Q: The target is a chemotaxis protein from Cereibacter: MSGPQTTPLRVVLERLAVQLDRLAAMSGEIEEAVGHDIAAAGGRLGGGEILQSLDDLVQSLAGLTAYVGRLGQDMGMEPMVNIHDAVAAVRQRSLATALAGQECERVESGSADFF

The starting minibinder is: SIEKIKKRAKKALKILEGFDEIFEDLINDLDDDDDGKDIKKHLKLAKKFAKIAIELFEVLIDIAENA

Structure prediction before any mutation:
Amino acid sequence: MSGPQTTPLRVVLERLAVQLDRLAAMSGEIEEAVGHDIAAAGGRLGGGEILQSLDDLVQSLAGLTAYVGRLGQDMGMEPMVNIHDAVAAVRQRSLATALAGQECERVESGSADFF
Amino acid sequence: SIEKIKKRAKKALKILEGFDEIFEDLINDLDDDDDGKDIKKHLKLAKKFAKIAIELFEVLIDIAENA
Repeated sequence: MSGPQTTPLRVVLERLAVQLDRLAAMSGEIEEAVGHDIAAAGGRLGGGEILQSLDDLVQSLAGLTAYVGRLGQDMGMEPMVNIHDAVAAVRQRSLATALAGQECERVESGSADFF
Repeated sequence: SIEKIKKRAKKALKILEGFDEIFEDLINDLDDDDDGKDIKKHLKLAKKFAKIAIELFEVLIDIAENA
């Protein structure tokens, strides 16, 4: 393996925005599923706080996605950063792979690895 | 700037840590009966998504500190 990984911070931010967007979408699917389950329970569960908290999470992830994406768009190809140690500490293997930029040859399935 | 990125990522961590606590409390309030079981499973997954988002911002901070 040749020298250390150096990556434009802009690219790191773009990769992060992609992962946050995926989390926002998956959280929205959870909110929909929970809404169905609460309705099926016929009011036995006090579901308003649950649904509000899920909506708050979805909105927060969407806002963070947009903000991180905009930070990346405002940057050029500098600064260059070494991502090696930070990526090595990531516990979720599919996440580490995505942040390292190694998903470019896989075709699909990244989100399944998060579960 | 890099300092703005670090400042914003730390704020994002505080927000996401709040969700971890909220979902833990909601999970603990639900029974394991037929009505609550599937909802509890979904809330555990939402909590996991918040934790993954936390990890993403921790990575960003670590990278920015070494820039």

A: All structures and binding changes here are computed predictions of each variant's interface, not measurements.

Q: The first mutant is I39W with L60F, both in the binder's second helix. Ile39 packs against target Asp37, Ile38 and Leu45, and Leu60 against target Leu13 and Leu16. Claim: it binds better than the starting design. Agree or disagree?

A: Disagree; predicted binding is far worse, with no reliable placement on the target. Either larger ring might crowd the interface, but the pair cannot show which. The start remains the parent sequence.

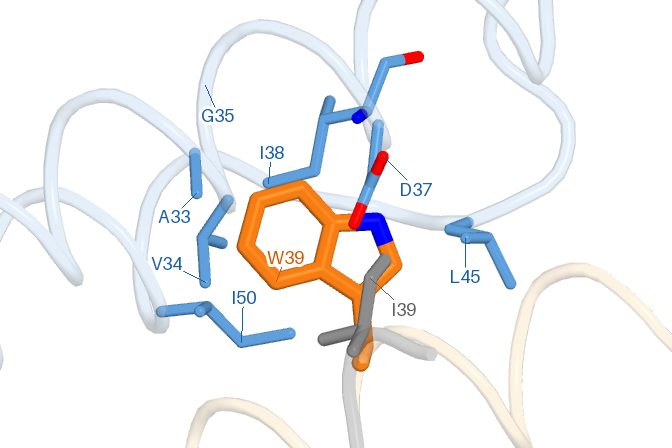
I39W laid onto the earlier pose near target Asp37, Ile38 and Leu45, with the old side chain gray, the new orange and target residues blue. In every panel, a dashed line is a polar contact in that particular model; the description keeps to bonds found in a majority of the models.

Q: Binder Asp35 touches target Ala41 and Leu45 and forms a salt bridge with target Arg44. Gain, loss or no change from D35L?

A: No change is predicted, so Asp35 stays. Leucine loses the bridge but packs against target Asp37, Ala41 and Leu45, which may compensate.

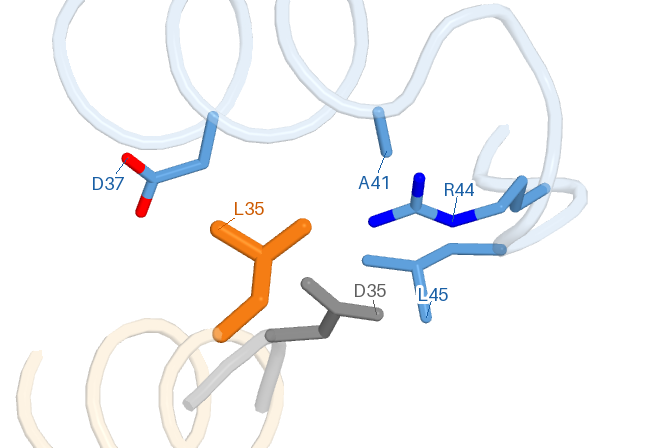
D35L beside target Asp37, Ala41, Arg44 and Leu45.

Q: Next, I39L accompanies L56Y. Binder Leu56 nestles among target Leu16, Gln19, Leu20, Leu95 and Leu99. What is the expected affinity change?

A: A predicted decrease, so neither is kept. Leu39 shifts toward target Val34 and Ile50, while Tyr56 trades target Leu99 for Leu23. A bulky, polar-tipped ring may suit that leucine cluster poorly, though either mutation could be responsible.

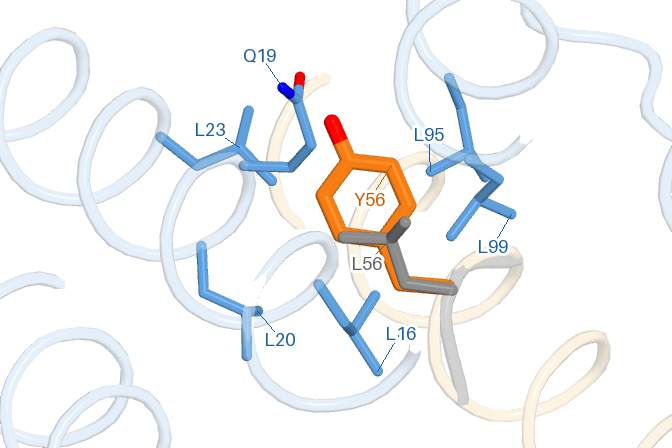
L56Y among target Leu16, Gln19, Leu20, Leu23, Leu95 and Leu99.

Q: Consider I2H with V59Q. Ile2, opening the binder's first helix, rests on target Pro79; binder Val59 touches target Ala86 and Leu99. Claim: this beats the parent sequence. Agree or disagree?

A: Disagree; it is predicted to be much worse, without a trustworthy bound structure, and is dropped. Both mutations put polar groups at nonpolar contacts, where shedding water may be costly.

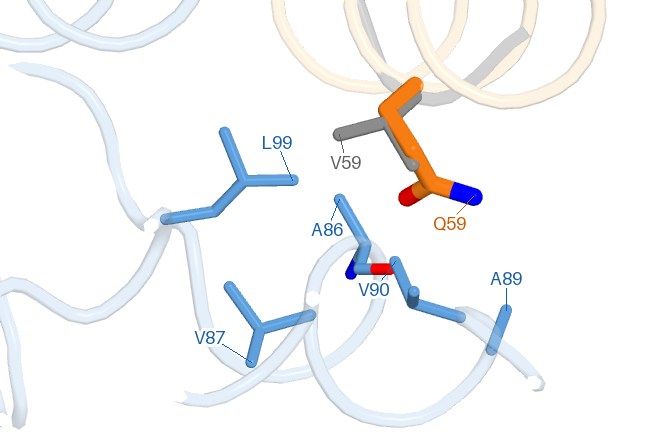
V59Q near target Ala86, Val90 and Leu99.

Q: Binder Ala53 only grazes target Leu20, Leu23 and Leu61, and binder Asp62 touches target Ala86. Gain, loss or no change from A53E with D62L?

A: A large predicted loss; both are discarded. Leu62 still touches target Ala86, but Glu53 presses into target Leu23 and Leu61, and the binder's first helix loses contacts. Burying a charge among leucines is the likelier culprit.

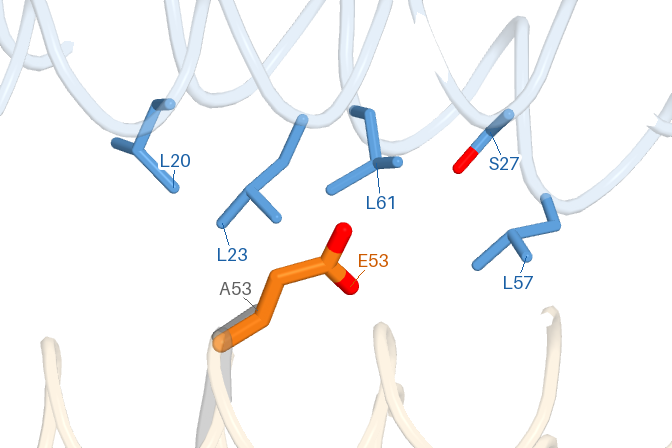
A53E facing target Leu20, Leu23 and Leu61.

Q: His42, in the binder's second helix, lies against target Ile30, Ala33 and Val34. What is the expected affinity change for H42K?

A: A predicted increase, and H42K joins the parent sequence. Lysine keeps target Ala33 and Val34 and adds a salt bridge to target Asp37. It probably suits this spot because its hydrocarbon stem covers nonpolar surface while its charged tip reaches the acid.

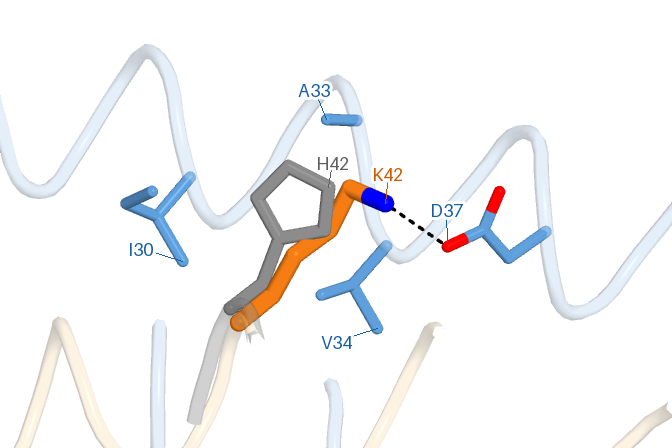
H42K with target Ile30, Ala33, Val34 and Asp37.

Q: Now I2V, F19L, L26I and F49Y. Binder Ile2 touches target Pro79; Phe19 covers target Asp56, Leu57 and Ser60; Leu26 meets target Glu49 and Ile50; Phe49 contacts target Leu23, Met26, Ser27 and Phe115. Claim: this mutant binds better. Agree or disagree?

A: Disagree; the prediction is far worse, and none is kept. Val2 loses target Pro79 and Leu19 loses target Ser60. Ile26 keeps its partners, while Tyr49 exchanges target Ser27 and Phe115 for Ile30. Small packing losses may add up.

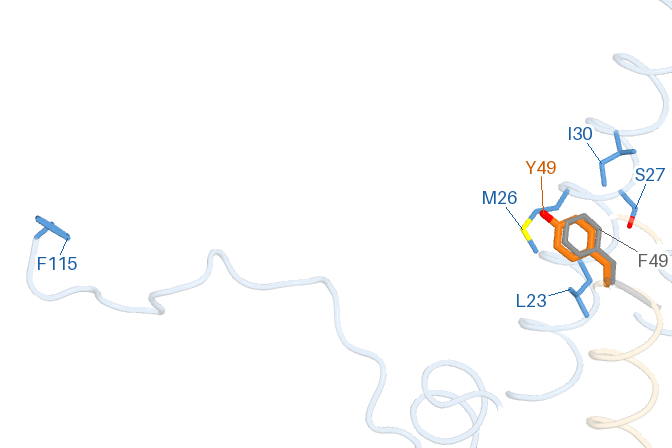
F49Y near target Leu23, Met26, Ser27, Ile30 and Phe115.

Q: Binder Lys4 brushes target Leu71, Ala12 touches target Leu64, Leu45 touches target Ile30, and Leu60 meets target Leu13 and Leu16. Gain, loss or no change from K4R, A12N, L45Y and L60M?

A: No predicted change, so the parent sequence stands. Arg4 finds no lasting partner, Asn12 retains target Leu64, Tyr45 adds target Phe114, and Met60 loses target Leu13. Gains and losses may cancel.

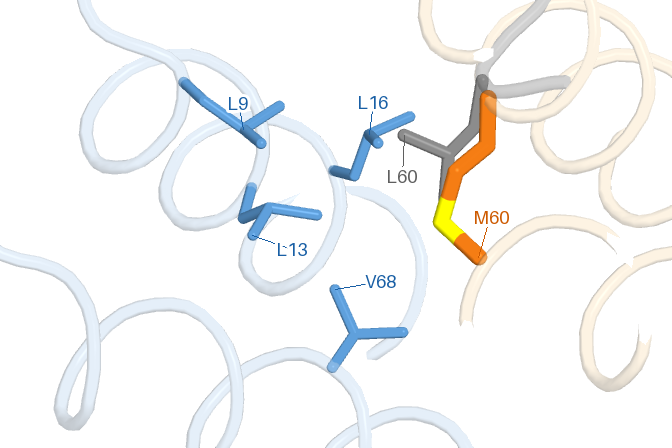
L60M near target Leu9, Leu13, Leu16 and Val68.

Q: Binder Ile52 packs against target Leu23, Gln92 and Phe115, next to the lightly touching Ala53. What is the expected affinity change for I52Y with A53V?

A: A large predicted decrease; neither carries forward. Tyr52 hydrogen-bonds to target Gln92, and Val53 packs against target Leu20, Leu23 and Leu61, yet binder Leu16 loses target Leu64. The added bulk may wedge the surfaces apart.

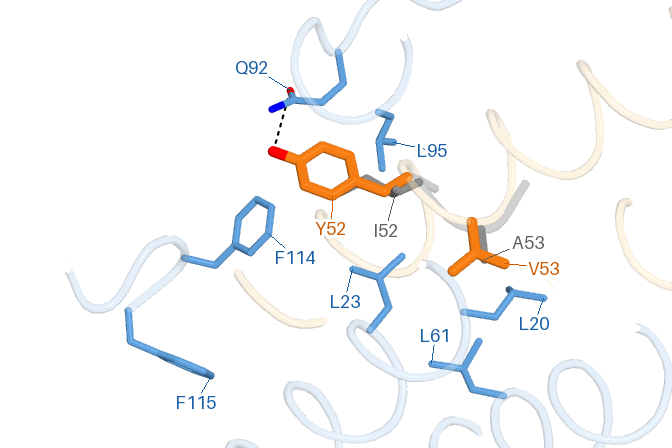
I52Y and A53V among target Leu20, Leu23, Leu61, Gln92 and Leu95.

Q: Binder Val59 currently touches target Leu99. Claim: V59A improves binding. Agree or disagree?

A: Disagree; it is predicted to be about equal, and valine stays. Alanine merely skims target Ala86, Val90 and Leu99, suggesting that valine's packing contributes little.

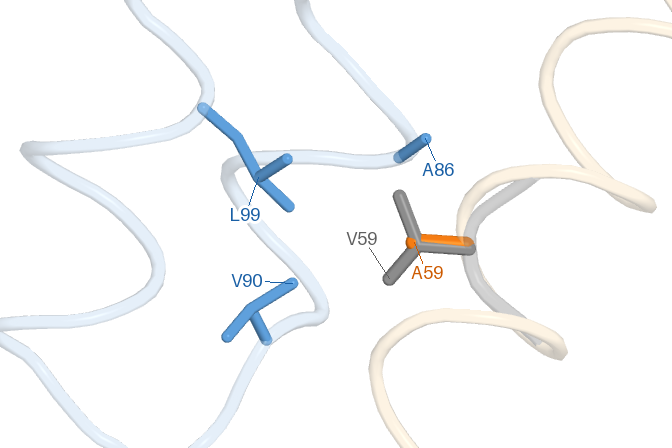
V59A beside target Ala86, Val90 and Leu99.

Q: Take A12F, A46L, I52M and I63P. Binder Ala12 faces target Leu64; Ala46 grazes target Ile30, Leu54 and Leu57; Ile52 meets target Leu23, Gln92 and Phe115; Ile63 contacts target Val81, Ile83 and Ala86. Gain, loss or no change?

A: A large predicted loss, with no dependable binding arrangement, so all are dropped. Proline can disrupt a helix, and enlarged alanines may collide with the target, but no cause is isolated.

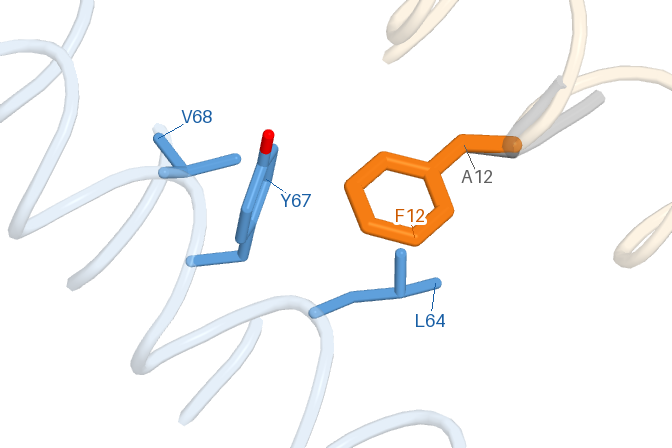
A12F laid onto the earlier pose near target Leu64, Tyr67 and Val68.

Q: Next come R8M, E17Q, L26Q and E55Q. Binder Arg8 packs against and hydrogen-bonds to target Tyr67; Glu17 has no regular partner; Leu26 touches target Glu49 and Ile50; Glu55 meets target Val90, Leu95 and the Arg91 backbone. What is the expected affinity change?

A: A predicted increase, and all four enter the parent sequence. Met8 spreads across target Tyr67, Val68 and Leu71. Gln26 keeps target Ile50 and hydrogen-bonds to target Ser53 and the Glu49 backbone. Gln55 retains only target Leu95, and Gln17 remains free. Broader nonpolar packing and the new hydrogen bonds plausibly help, though the credit cannot be divided.

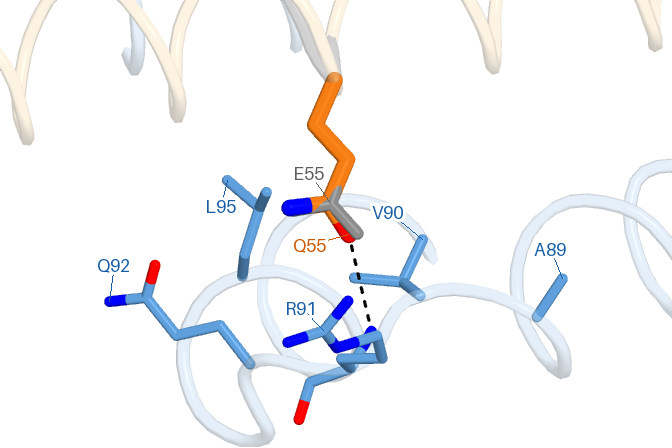
E55Q near target Val90, Arg91, Gln92 and Leu95.

Q: Binder Asp38 sits just within reach of target Asp37. Claim: D38K binds better than the parent sequence. Agree or disagree?

A: Disagree; predicted binding is about equal, and Asp38 stays. Lysine also makes only glancing contact, perhaps too slight for reversing the charge to matter.

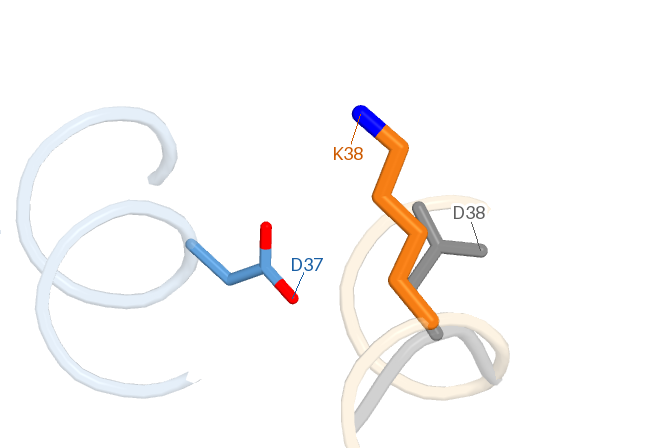
D38K near target Asp37.

Q: Binder Asp25 has no consistent target contact, and Val59 now only skims target Ala86, Val90 and Leu99. Gain, loss or no change from D25N with V59A?

A: No change is predicted, and neither is adopted. Asn25 stays free and Ala59 skims the same residues, consistent with both positions contributing little.

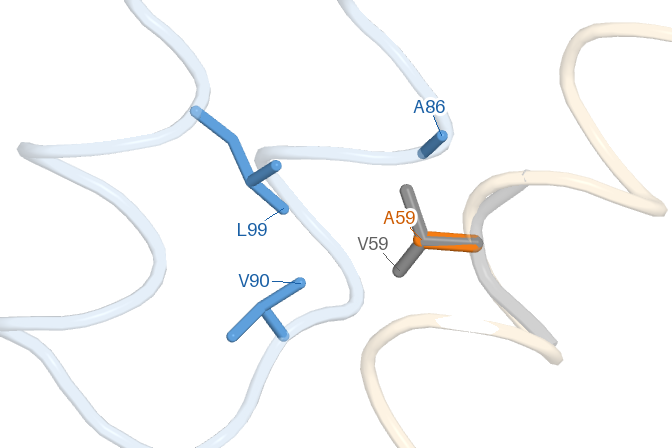
V59A near target Ala86, Val90 and Leu99.

Q: Now F23L, L30M, D35Q and I39R. Binder Phe23 covers target Ser53, Leu54 and Leu57; Leu30, in the loop, touches target Ile50; Asp35 pairs with target Arg44; Ile39 touches target Asp37. What is the expected affinity change?

A: A large predicted decrease, so the mutant is discarded. The binder shifts: Met30 and Gln35 lose steady contact, Leu23 just reaches target Ile50, and Arg39 hardly meets target Asp37. Weakening several neighboring contacts together probably loosens this end.

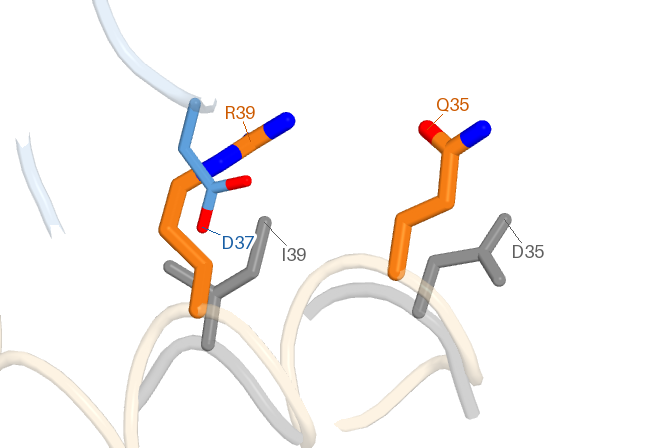
I39R and D35Q near target Asp37, with the old binder laid onto the new pose.

Q: L56G is paired with V59A. Binder Leu56 sits among target Leu16, Gln19, Leu20, Leu95 and Leu99, while Val59 makes only light contact. Claim: this mutant binds better. Agree or disagree?

A: Agree, it is predicted to bind better, and becomes the parent sequence. Gly56 only brushes target Leu16 and Leu95, and Ala59 remains marginal, but binder Gln55 now packs against target Arg91 and hydrogen-bonds to the Gln92 backbone. V59A was neutral alone, which points to L56G or the combination. Removing bulk may let the helix settle closer, fitting the poorer showing of the Tyr56 mutant.

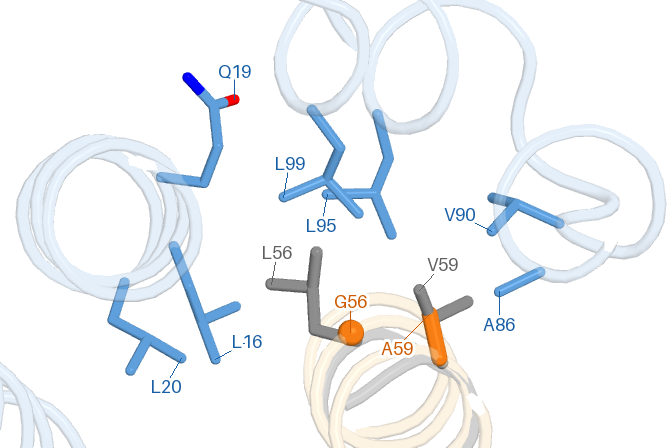
L56G and V59A facing target Leu16, Leu20, Ala86, Val90, Leu95 and Leu99.

Q: Binder Lys6 has no stable partner; Met8 covers target Tyr67, Val68 and Leu71; Phe49 touches target Leu23 and Met26; Ala50 grazes target Leu57. Gain, loss or no change from K6L, M8G, F49V and A50V?

A: No predicted change; the parent sequence stands. Leu6 stays free, Gly8 loses most of methionine's packing, Val49 keeps both partners, and Val50 packs against target Leu57. Either that offsets the loss, or Met8 matters less than its contacts suggest.

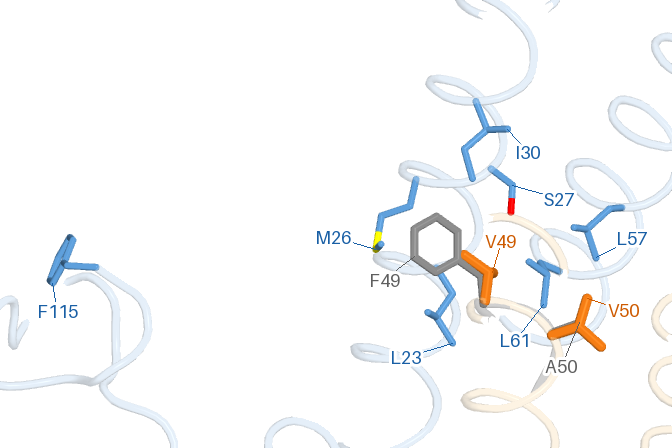
F49V and A50V near target Leu23, Met26 and Leu57.

Q: Binder Phe19 covers target Asp56, Leu57 and Ser60, and Ile39 touches target Asp37. What is the expected affinity change for F19L with I39W?

A: None to speak of is predicted, so neither is kept. Leu19 loses target Ser60. Trp39 reaches target Val34, Ile38, Leu45 and Ile50 and hydrogen-bonds to Asp37, but binder Lys42 loses its salt bridge, perhaps cancelling the benefit. Since tryptophan fits here, L60F becomes the stronger suspect in the first mutant, although the background differs.

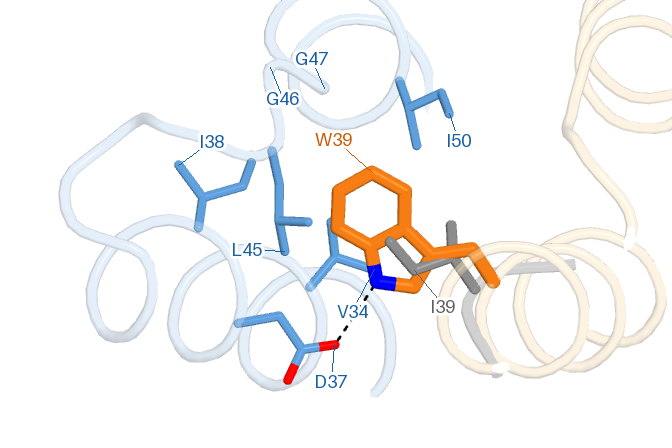
I39W among target Val34, Asp37, Ile38, Leu45 and Ile50.

Q: Binder Phe49 packs against target Leu23 and Met26. Claim: F49Y alone improves binding. Agree or disagree?

A: Disagree; the prediction is about equal, and phenylalanine stays. Tyrosine keeps both partners and adds target Ile30. This site seems tolerant, so F49Y alone probably does not explain its earlier mutant's steep drop.

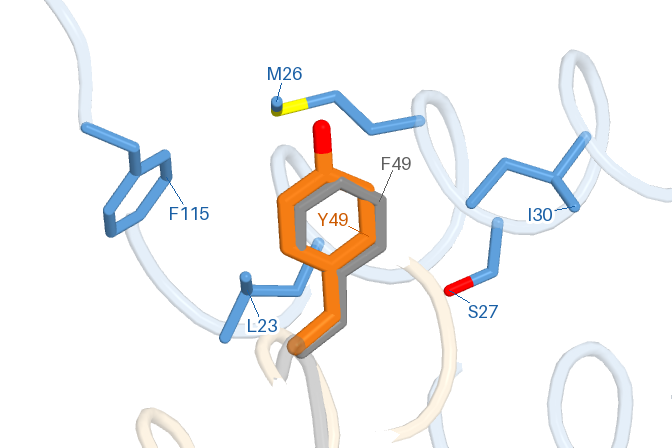
F49Y beside target Leu23, Met26 and Ile30.

Q: Which design is best overall?

A: The one carrying R8M, E17Q, L26Q, H42K, E55Q, L56G and V59A, with a confidently modelled interface and far better predicted binding than the start: SIEKIKKMAKKALKILQGFDEIFEDQINDLDDDDDGKDIKKKLKLAKKFAKIAIQGFEALIDIAENA

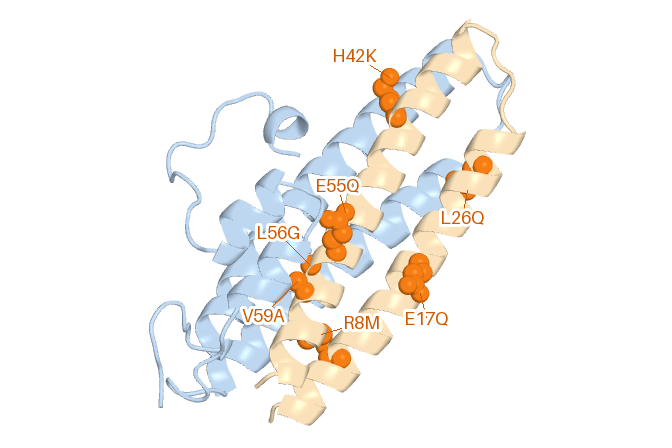
The whole final complex, with the target pale blue, the binder pale orange and side chains that differ from the start as orange spheres.

Q: What does this target want from a binder?

A: The predictions favor two helices presenting a largely nonpolar face. In the first, binder Ile2, Ile5, Leu16, Phe19 and Phe23 cover target Pro79, Leu9, Leu64 and Leu57. In the second, binder Leu43, Ile52, Phe57, Leu60 and Ile63 meet target Leu54, Leu23, Leu20, Leu16 and Ile83. Several were never varied, so their importance is inferred from contacts.

Around that face, the predictions favor polar groups with specific partners. Binder Lys42, pairing with target Asp37, is the best-supported choice. Gln26 reaches target Ser53, and Gln55 the backbone of target Arg91 and Gln92, though both arrived alongside other mutations. Small residues are favored at binder positions 53 and 56, while 35, 38, 49 and 59 tolerate some substitution.

The predictions argue, mostly from combined mutations, against charge or bulk at binder position 53, large rings at 56 or 60, polar replacements at 2 and 59 together, proline within a helix, and stripping the contacts around the binder's loop.